# Mutating a minibinder against a Prunus histidine-containing phosphotransfer protein

Target sequence: MAGRTDIAEQLKELISSLKEQGILDEKFDEVMRRLKDERNPRFAVEIINHFYGDAENNLAELTYLSVVPIIDYPQLTNVALNLKEACSSFGCSRMAIACGELRDASEAKNKEGCHMVLEHIRREYAVLQKNLNQIAQLDRAIYDNAIRGRYY

Starting binder: SEAFSKIESLVRKIRILREERDENDDDDDIDDEIKSLLRILFRFLLKLLRRSGNSDEAEEATRLFRAVLRR

Computed backbone of the complex, before any changes:
Amino acid sequence: MAGRTDIAEQLKELISSLKEQGILDEKFDEVMRRLKDERNPRFAVEIINHFYGDAENNLAELTYLSVVPIIDYPQLTNVALNLKEACSSFGCSRMAIACGELRDASEAKNKEGCHMVLEHIRREYAVLQKNLNQIAQLDRAIYDNAIRGRYY
Amino acid sequence: SEAFSKIESLVRKIRILREERDENDDDDDIDDEIKSLLRILFRFLLKLLRRSGNSDEAEEATRLFRAVLRR
Repeated sequence: MAGRTDIAEQLKELISSLKEQGILDEKFDEVMRRLKDERNPRFAVEIINHFYGDAENNLAELTYLSVVPIIDYPQLTNVALNLKEACSSFGCSRMAIACGELRDASEAKNKEGCHMVLEHIRREYAVLQKNLNQIAQLDRAIYDNAIRGRYY
Repeated sequence: SEAFSKIESLVRKIRILREERDENDDDDDIDDEIKSLLRILFRFLLKLLRRSGNSDEAEEATRLFRAVLRR
């Protein structure tokens, strides 16, 4: 079984790979570093879950707004911008770009474009969620190994 | 700043709701409202951190967020 340094290296390599792909950027590292709470061993999963809650609320509203016969484009734009800002602030640049594309399609009142971009956003979110879940798992494993190391 | 003022307001609302919950029986509606406010609080915290860098407001907002999460 790999020790704490091996798991920490795996986490560093995962984040580096995600930055190379544009899924994450440097703001993610800054947010996690600034919000780190040594008194809370679950800090990473809790922060990620708060991001999920906000993101999924916006995604559900985008879906609702897009499936009605007459699209409220000002409101669709507003929700797309809210999601874009949340993703940008959390360091999820590729997702944020996709949200900007939805804003553009909505401002153009391009109904088919909105549906196509929303499908793209859902695919981007699935990729993001899978990778953030893995980050949370590795972070927890680093904590668990530190606990075991103390009881040798 | 506007974001920091919103954060302070949200923290106050969460604290009041938690006191109400503690004095009453389990109330799923209160818990749901607290969860909703925490989501909004997190959004404004990220907004403040992006715009303010290492300002005193950003440090205080982070302290408030950590305190709220621990309860």

All structures and changes in binding described here are computed predictions, not measurements.

## p.Leu38Ser, p.Phe42Asp, p.Asn54Glu

Q: How do two helix 2 mutations and one loop mutation affect the starting binder, our first parent?

A: The predicted loss is large, and the mutant has no reliable pose. The parent's Leu38 rests on target His50, and its Phe42 on target Ile47, His50, Phe51 and Phe90. Aspartate probably suits that largely hydrophobic patch poorly, though it is not tested alone.

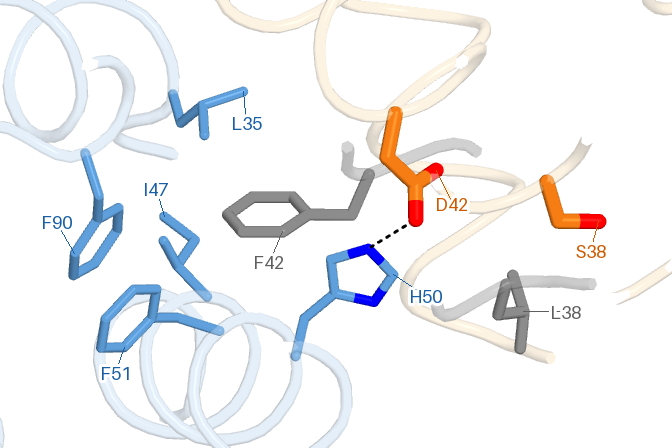
p.Phe42Asp and p.Leu38Ser near target His50, Phe51 and Phe90, with old side chains gray, new ones orange and target residues blue. In every panel, a dashed line is a polar contact in that particular model; a bond that most other predictions lack is treated as absent in the text.

## p.Leu38Ile, p.Phe65Val, p.Leu69Arg

Q: What follows from exchanging three hydrophobic residues?

A: By the model, this mutant is far less likely to bind, and its placement is uncertain. In the parent, Leu38 and Leu69 meet target His50 while Phe65 covers target Leu35. Branching, shrinking or charging these side chains could spoil that fit.

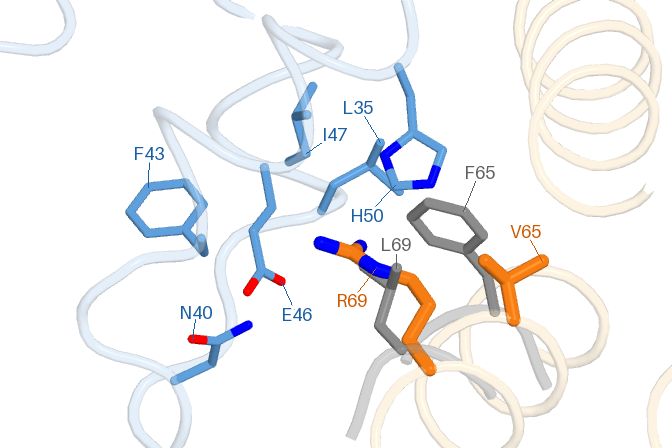
p.Leu69Arg and p.Phe65Val, overlaid on the parent's pose, near target Leu35, Ile47 and His50.

## p.Arg50Val, p.Gly53Asp, p.Arg63Glu

Q: What if the binder becomes more acidic?

A: Predicted binding is about unchanged, so the parent stays. Binder Val50 packs against target Ser89, which arginine only grazed, but Asp53 loses glycine's backbone hydrogen bond to target Arg34. These effects may cancel.

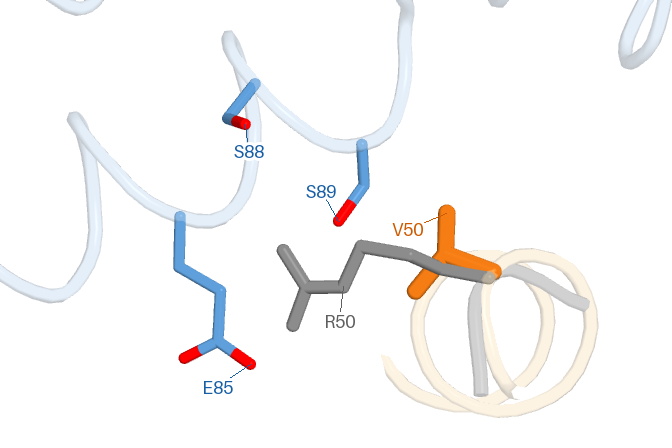
p.Arg50Val near target Glu85, Ser88 and Ser89.

## p.Phe42Arg, p.Leu46Phe, p.Leu49Ile

Q: How does helix 2 take these replacements?

A: They are computed to be very unfavorable, leaving no dependable pose. The parent's Leu46 nestles against target Val31, Ser89 and Phe90. Phenylalanine may crowd that site, while binder Arg42 would bring charge into the neighboring hydrophobic patch.

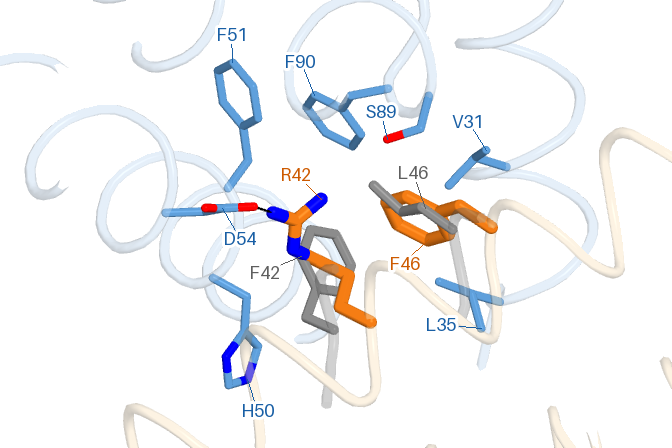
p.Phe42Arg and p.Leu46Phe near target Val31, Phe51 and Phe90.

## p.Leu45Glu, p.Leu49Phe, p.Ala58Leu

Q: What do one acid and two larger side chains do?

A: The mutant is expected to be a weaker binder, with no trustworthy pose. Glutamate is plausibly a poor partner for target Leu35, which the parent's Leu45 covers. The added bulk may also crowd target Arg34.

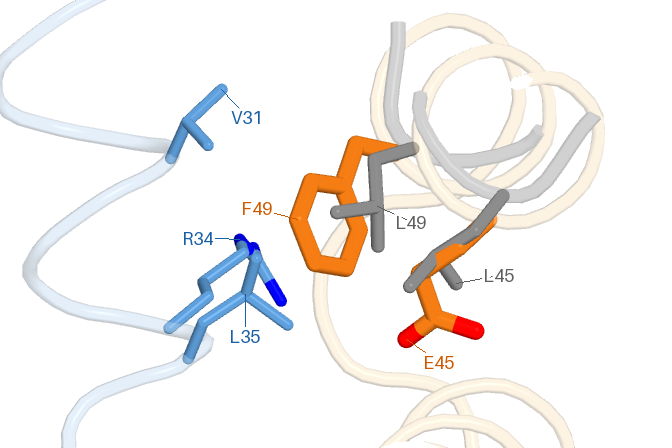
p.Leu49Phe and p.Leu45Glu near target Val31, Arg34 and Leu35.

## p.Phe42Tyr, p.Leu46His, p.Ala58Gly

Q: How do two polar rings and a glycine fare?

A: The predicted effect is strongly negative, and the model cannot place the binder reliably. The parent's Phe42 and Leu46 both touch target Phe90, where polar groups may lack hydrogen-bond partners. Glycine could also loosen helix 3.

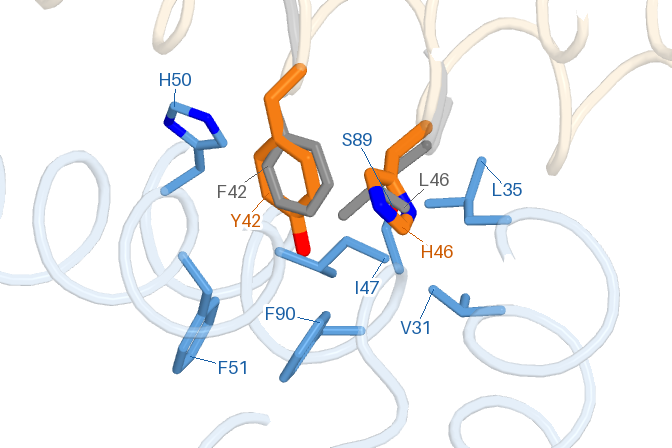
p.Phe42Tyr and p.Leu46His near target Val31, Phe51 and Phe90.

## p.Leu38Ser, p.Arg50Gln

Q: What happens with two neutral, polar side chains in helix 2?

A: The predicted gain is large, and this mutant becomes the parent. Binder Ser38 hydrogen-bonds to target His50 where leucine only packed, Gln50 settles against target Ser89, and binder Leu69 reaches target Glu46. Neither mutation is isolated, but the first mutant's predicted loss now seems more likely due to serine's companions.

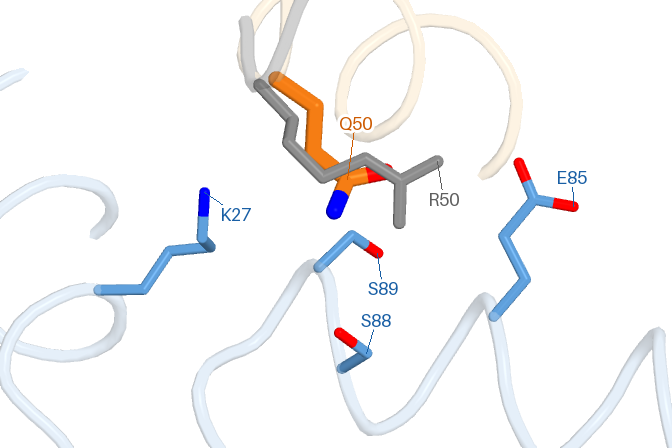
p.Arg50Gln near target Lys27, Glu85, Ser88 and Ser89.

## p.Val11Ser

Q: What does serine do in helix 1?

A: The computed effect is neutral, and the parent is kept. Neither residue has a lasting target contact, although binder Arg70 stops packing against target Arg39.

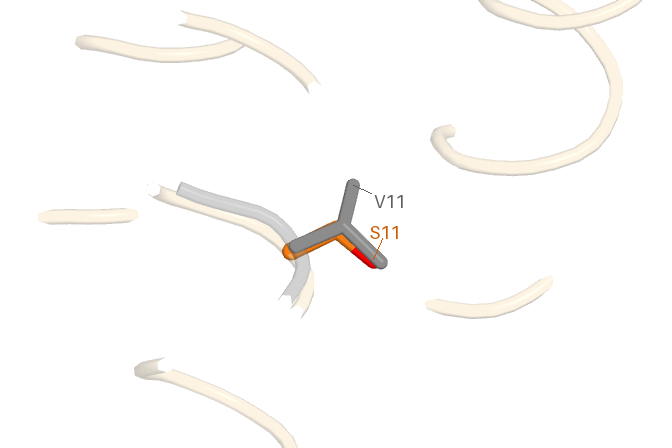
p.Val11Ser, with no target residue close enough to draw.

## p.Ala58Lys, p.Arg66Ala, p.Arg70Leu

Q: What comes of rearranging helix 3's charges?

A: A much weaker binder is expected. Binder Ala66 loses arginine's hydrogen bonds to the backbone of target Arg34 and Lys36. Leu70 trades a salt bridge with target Asp37 for packing on target Glu46, and Lys58 puts positive charge beside target Arg34. The binder's Ser38 hydrogen bond also disappears.

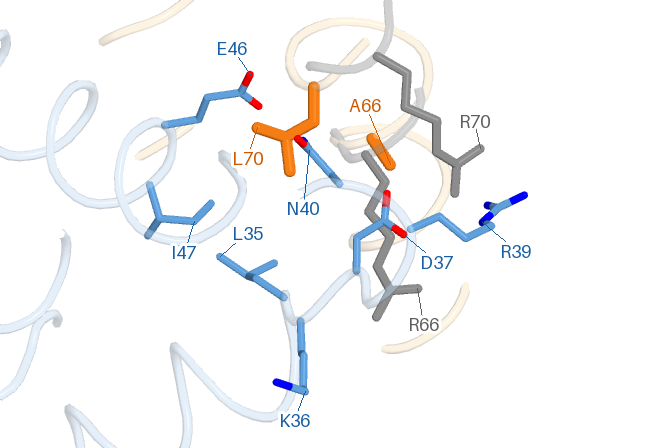
p.Arg70Leu and p.Arg66Ala near target Lys36, Asp37 and Glu46.

## p.Gly53Ile, p.Arg66Lys, p.Arg70Lys

Q: What about two lysines and a loop isoleucine?

A: The combination is computed to be unfavorable. Binder Lys70 keeps the salt bridge to target Asp37, and Ile53 the backbone bond to target Arg34. Lys66 bonds to the backbone of target Lys36 but no longer Arg34. Arginine's extra hydrogen-bond donors may matter, or isoleucine may strain the loop.

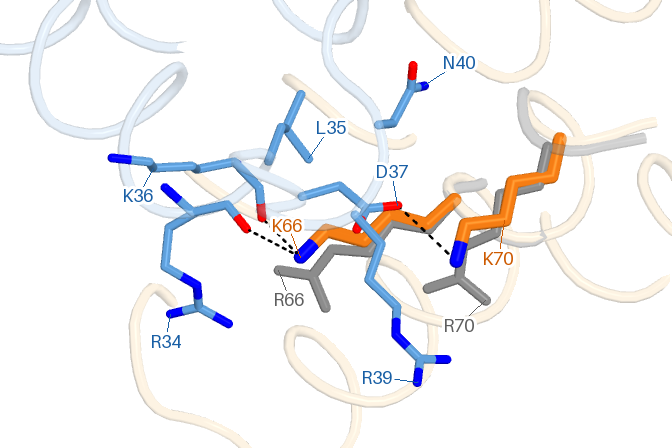
p.Arg66Lys and p.Arg70Lys near target Arg34, Lys36 and Asp37.

## p.Ile16Glu

Q: What does an acid do in helix 1?

A: The model sees essentially no change, so the parent remains. Binder position 16 makes no persistent target contact with either side chain.

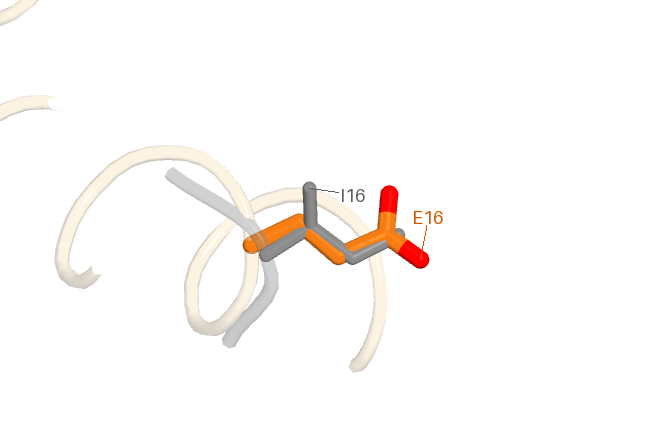
p.Ile16Glu, with no target residue close enough to draw.

## p.Asp32Ala, p.Leu45Phe, p.Thr62Ala

Q: How do two alanines and a phenylalanine fare?

A: This mutant is more likely to bind, by the model, and becomes the parent. Binder Phe45 still covers target Leu35, while Ala62 withdraws from it, perhaps making room for the ring. Ala32 makes no contact. Binder Leu49 shifts from target Leu35 to Val31, and binder Arg43 now packs against target Asp54. No single mutation can be credited.

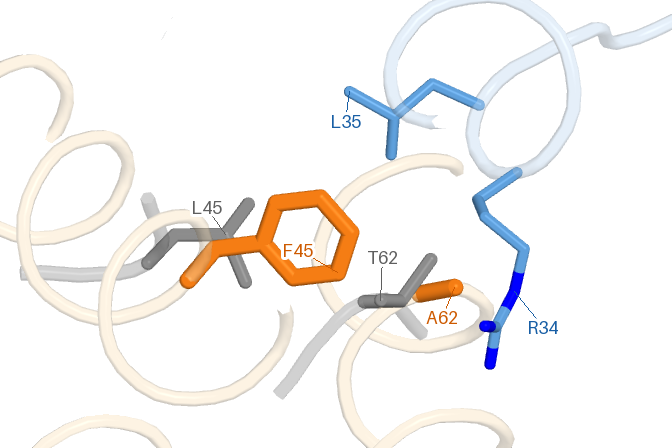
p.Leu45Phe and p.Thr62Ala near target Arg34 and Leu35.

## p.Arg63Glu

Q: What does this helix 3 charge reversal do alone?

A: Predicted binding holds level, and the mutation is not retained. Neither side chain engages the target steadily, which probably explains the indifference.

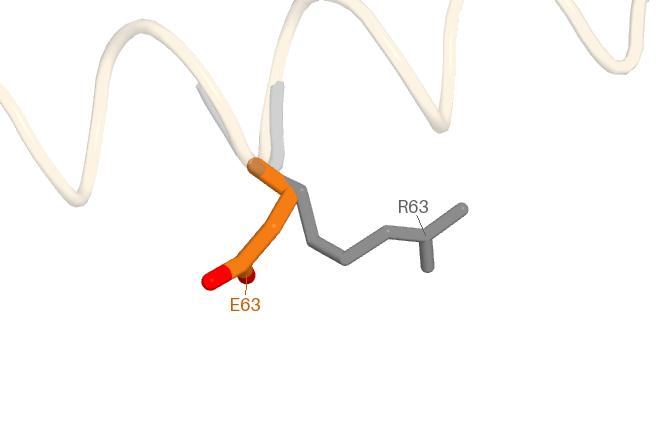
p.Arg63Glu, with no target residue close enough to draw.

## p.Ser38Gln, p.Arg43Tyr, p.Leu49Asn

Q: What follows from these three changes along helix 2?

A: There is a large predicted loss. Binder Gln38 touches target His50 without serine's hydrogen bond, and Tyr43 forfeits the salt bridge to target Asp54. Asn49 hydrogen-bonds to target Arg34 but abandons the packing on target Val31. A new salt bridge from binder Glu59 to target Arg33 apparently cannot compensate.

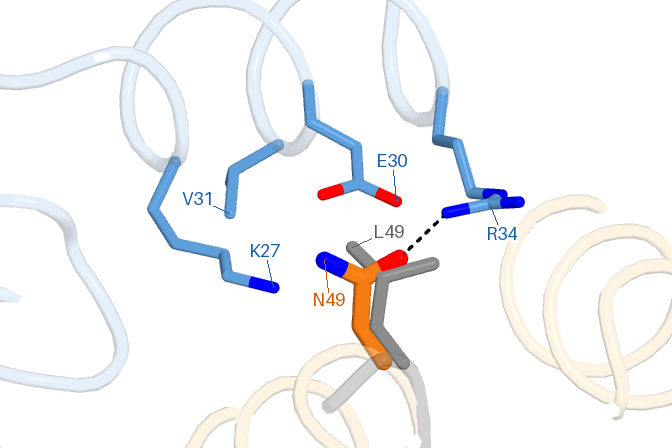
p.Leu49Asn near target Glu30, Val31 and Arg34.

## p.Arg39His, p.Arg43His

Q: How do histidines compare with arginines in helix 2?

A: They are computed to be strongly unfavorable. Binder His39 keeps contact with target Gly53 and adds target His50, while His43 reduces the salt bridge with target Asp54 to a hydrogen bond. Histidine is short and mostly uncharged, so this result and the preceding one suggest that Asp54 prefers a positive partner.

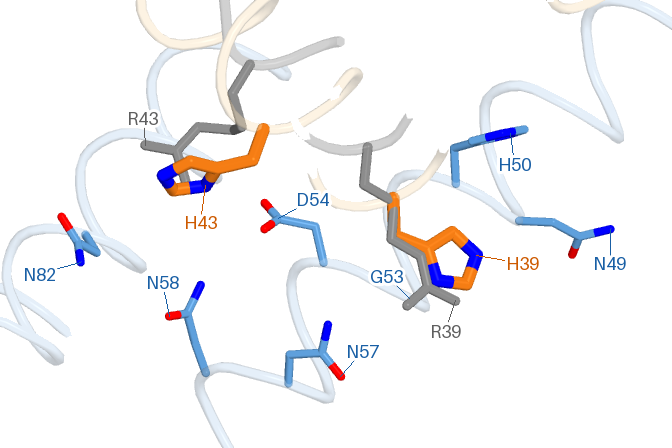
p.Arg39His and p.Arg43His near target His50, Gly53 and Asp54.

## p.Lys47Phe

Q: What happens when a helix 2 lysine turns aromatic?

A: The predicted effect is positive, and the mutation is kept. By now binder Lys47 only brushes target Glu85, and Phe47 has no stable contact, so direct contacts do not explain the result. The effect may be indirect: binder Arg43 gains hydrogen bonds to the side chain and backbone of target Asn82, although binder Phe42 leaves target Ile47.

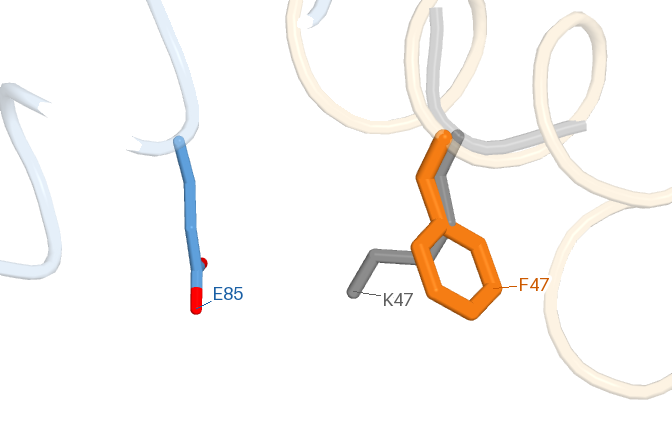
p.Lys47Phe near target Glu85.

## The resulting binder

The best design carries p.Asp32Ala, p.Leu38Ser, p.Leu45Phe, p.Lys47Phe, p.Arg50Gln and p.Thr62Ala. It is expected to be a much stronger binder than the start, and its interface is modelled with confidence.

Final binder: SEAFSKIESLVRKIRILREERDENDDDDDIDAEIKSLSRILFRFFLFLLQRSGNSDEAEEAARLFRAVLRR

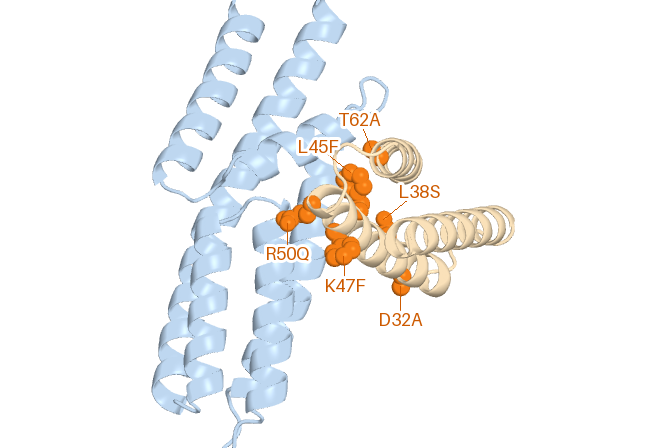
The final complex, with the target pale blue, the binder pale orange and side chains that differ from the start as orange spheres.

## What this target wants

The predictions favor a hydrophobic center: binder Phe42 against target His50, Phe51 and Phe90; Leu46 and Leu49 against target Val31; and Phe45 and Phe65 over target Leu35.

Around it, they favor specific polar partners: small Ser38 for target His50, neutral Gln50 beside target Ser89, and Arg43 for target Asp54 and Asn82. Binder Gly53 and Arg66 hydrogen-bond to target Arg34, and Arg70 pairs with target Asp37. Phenylalanine is preferred to lysine at binder position 47, perhaps indirectly, while positions 11, 16 and 63 tolerate the mutations tried.

The predictions argue against charged or polar groups in the center, replacing binder Arg43, Arg66 or Arg70, and adding positive charge beside target Arg34. Most of these preferences are inferred from combined mutations, so the overall pattern is firmer than any single assignment.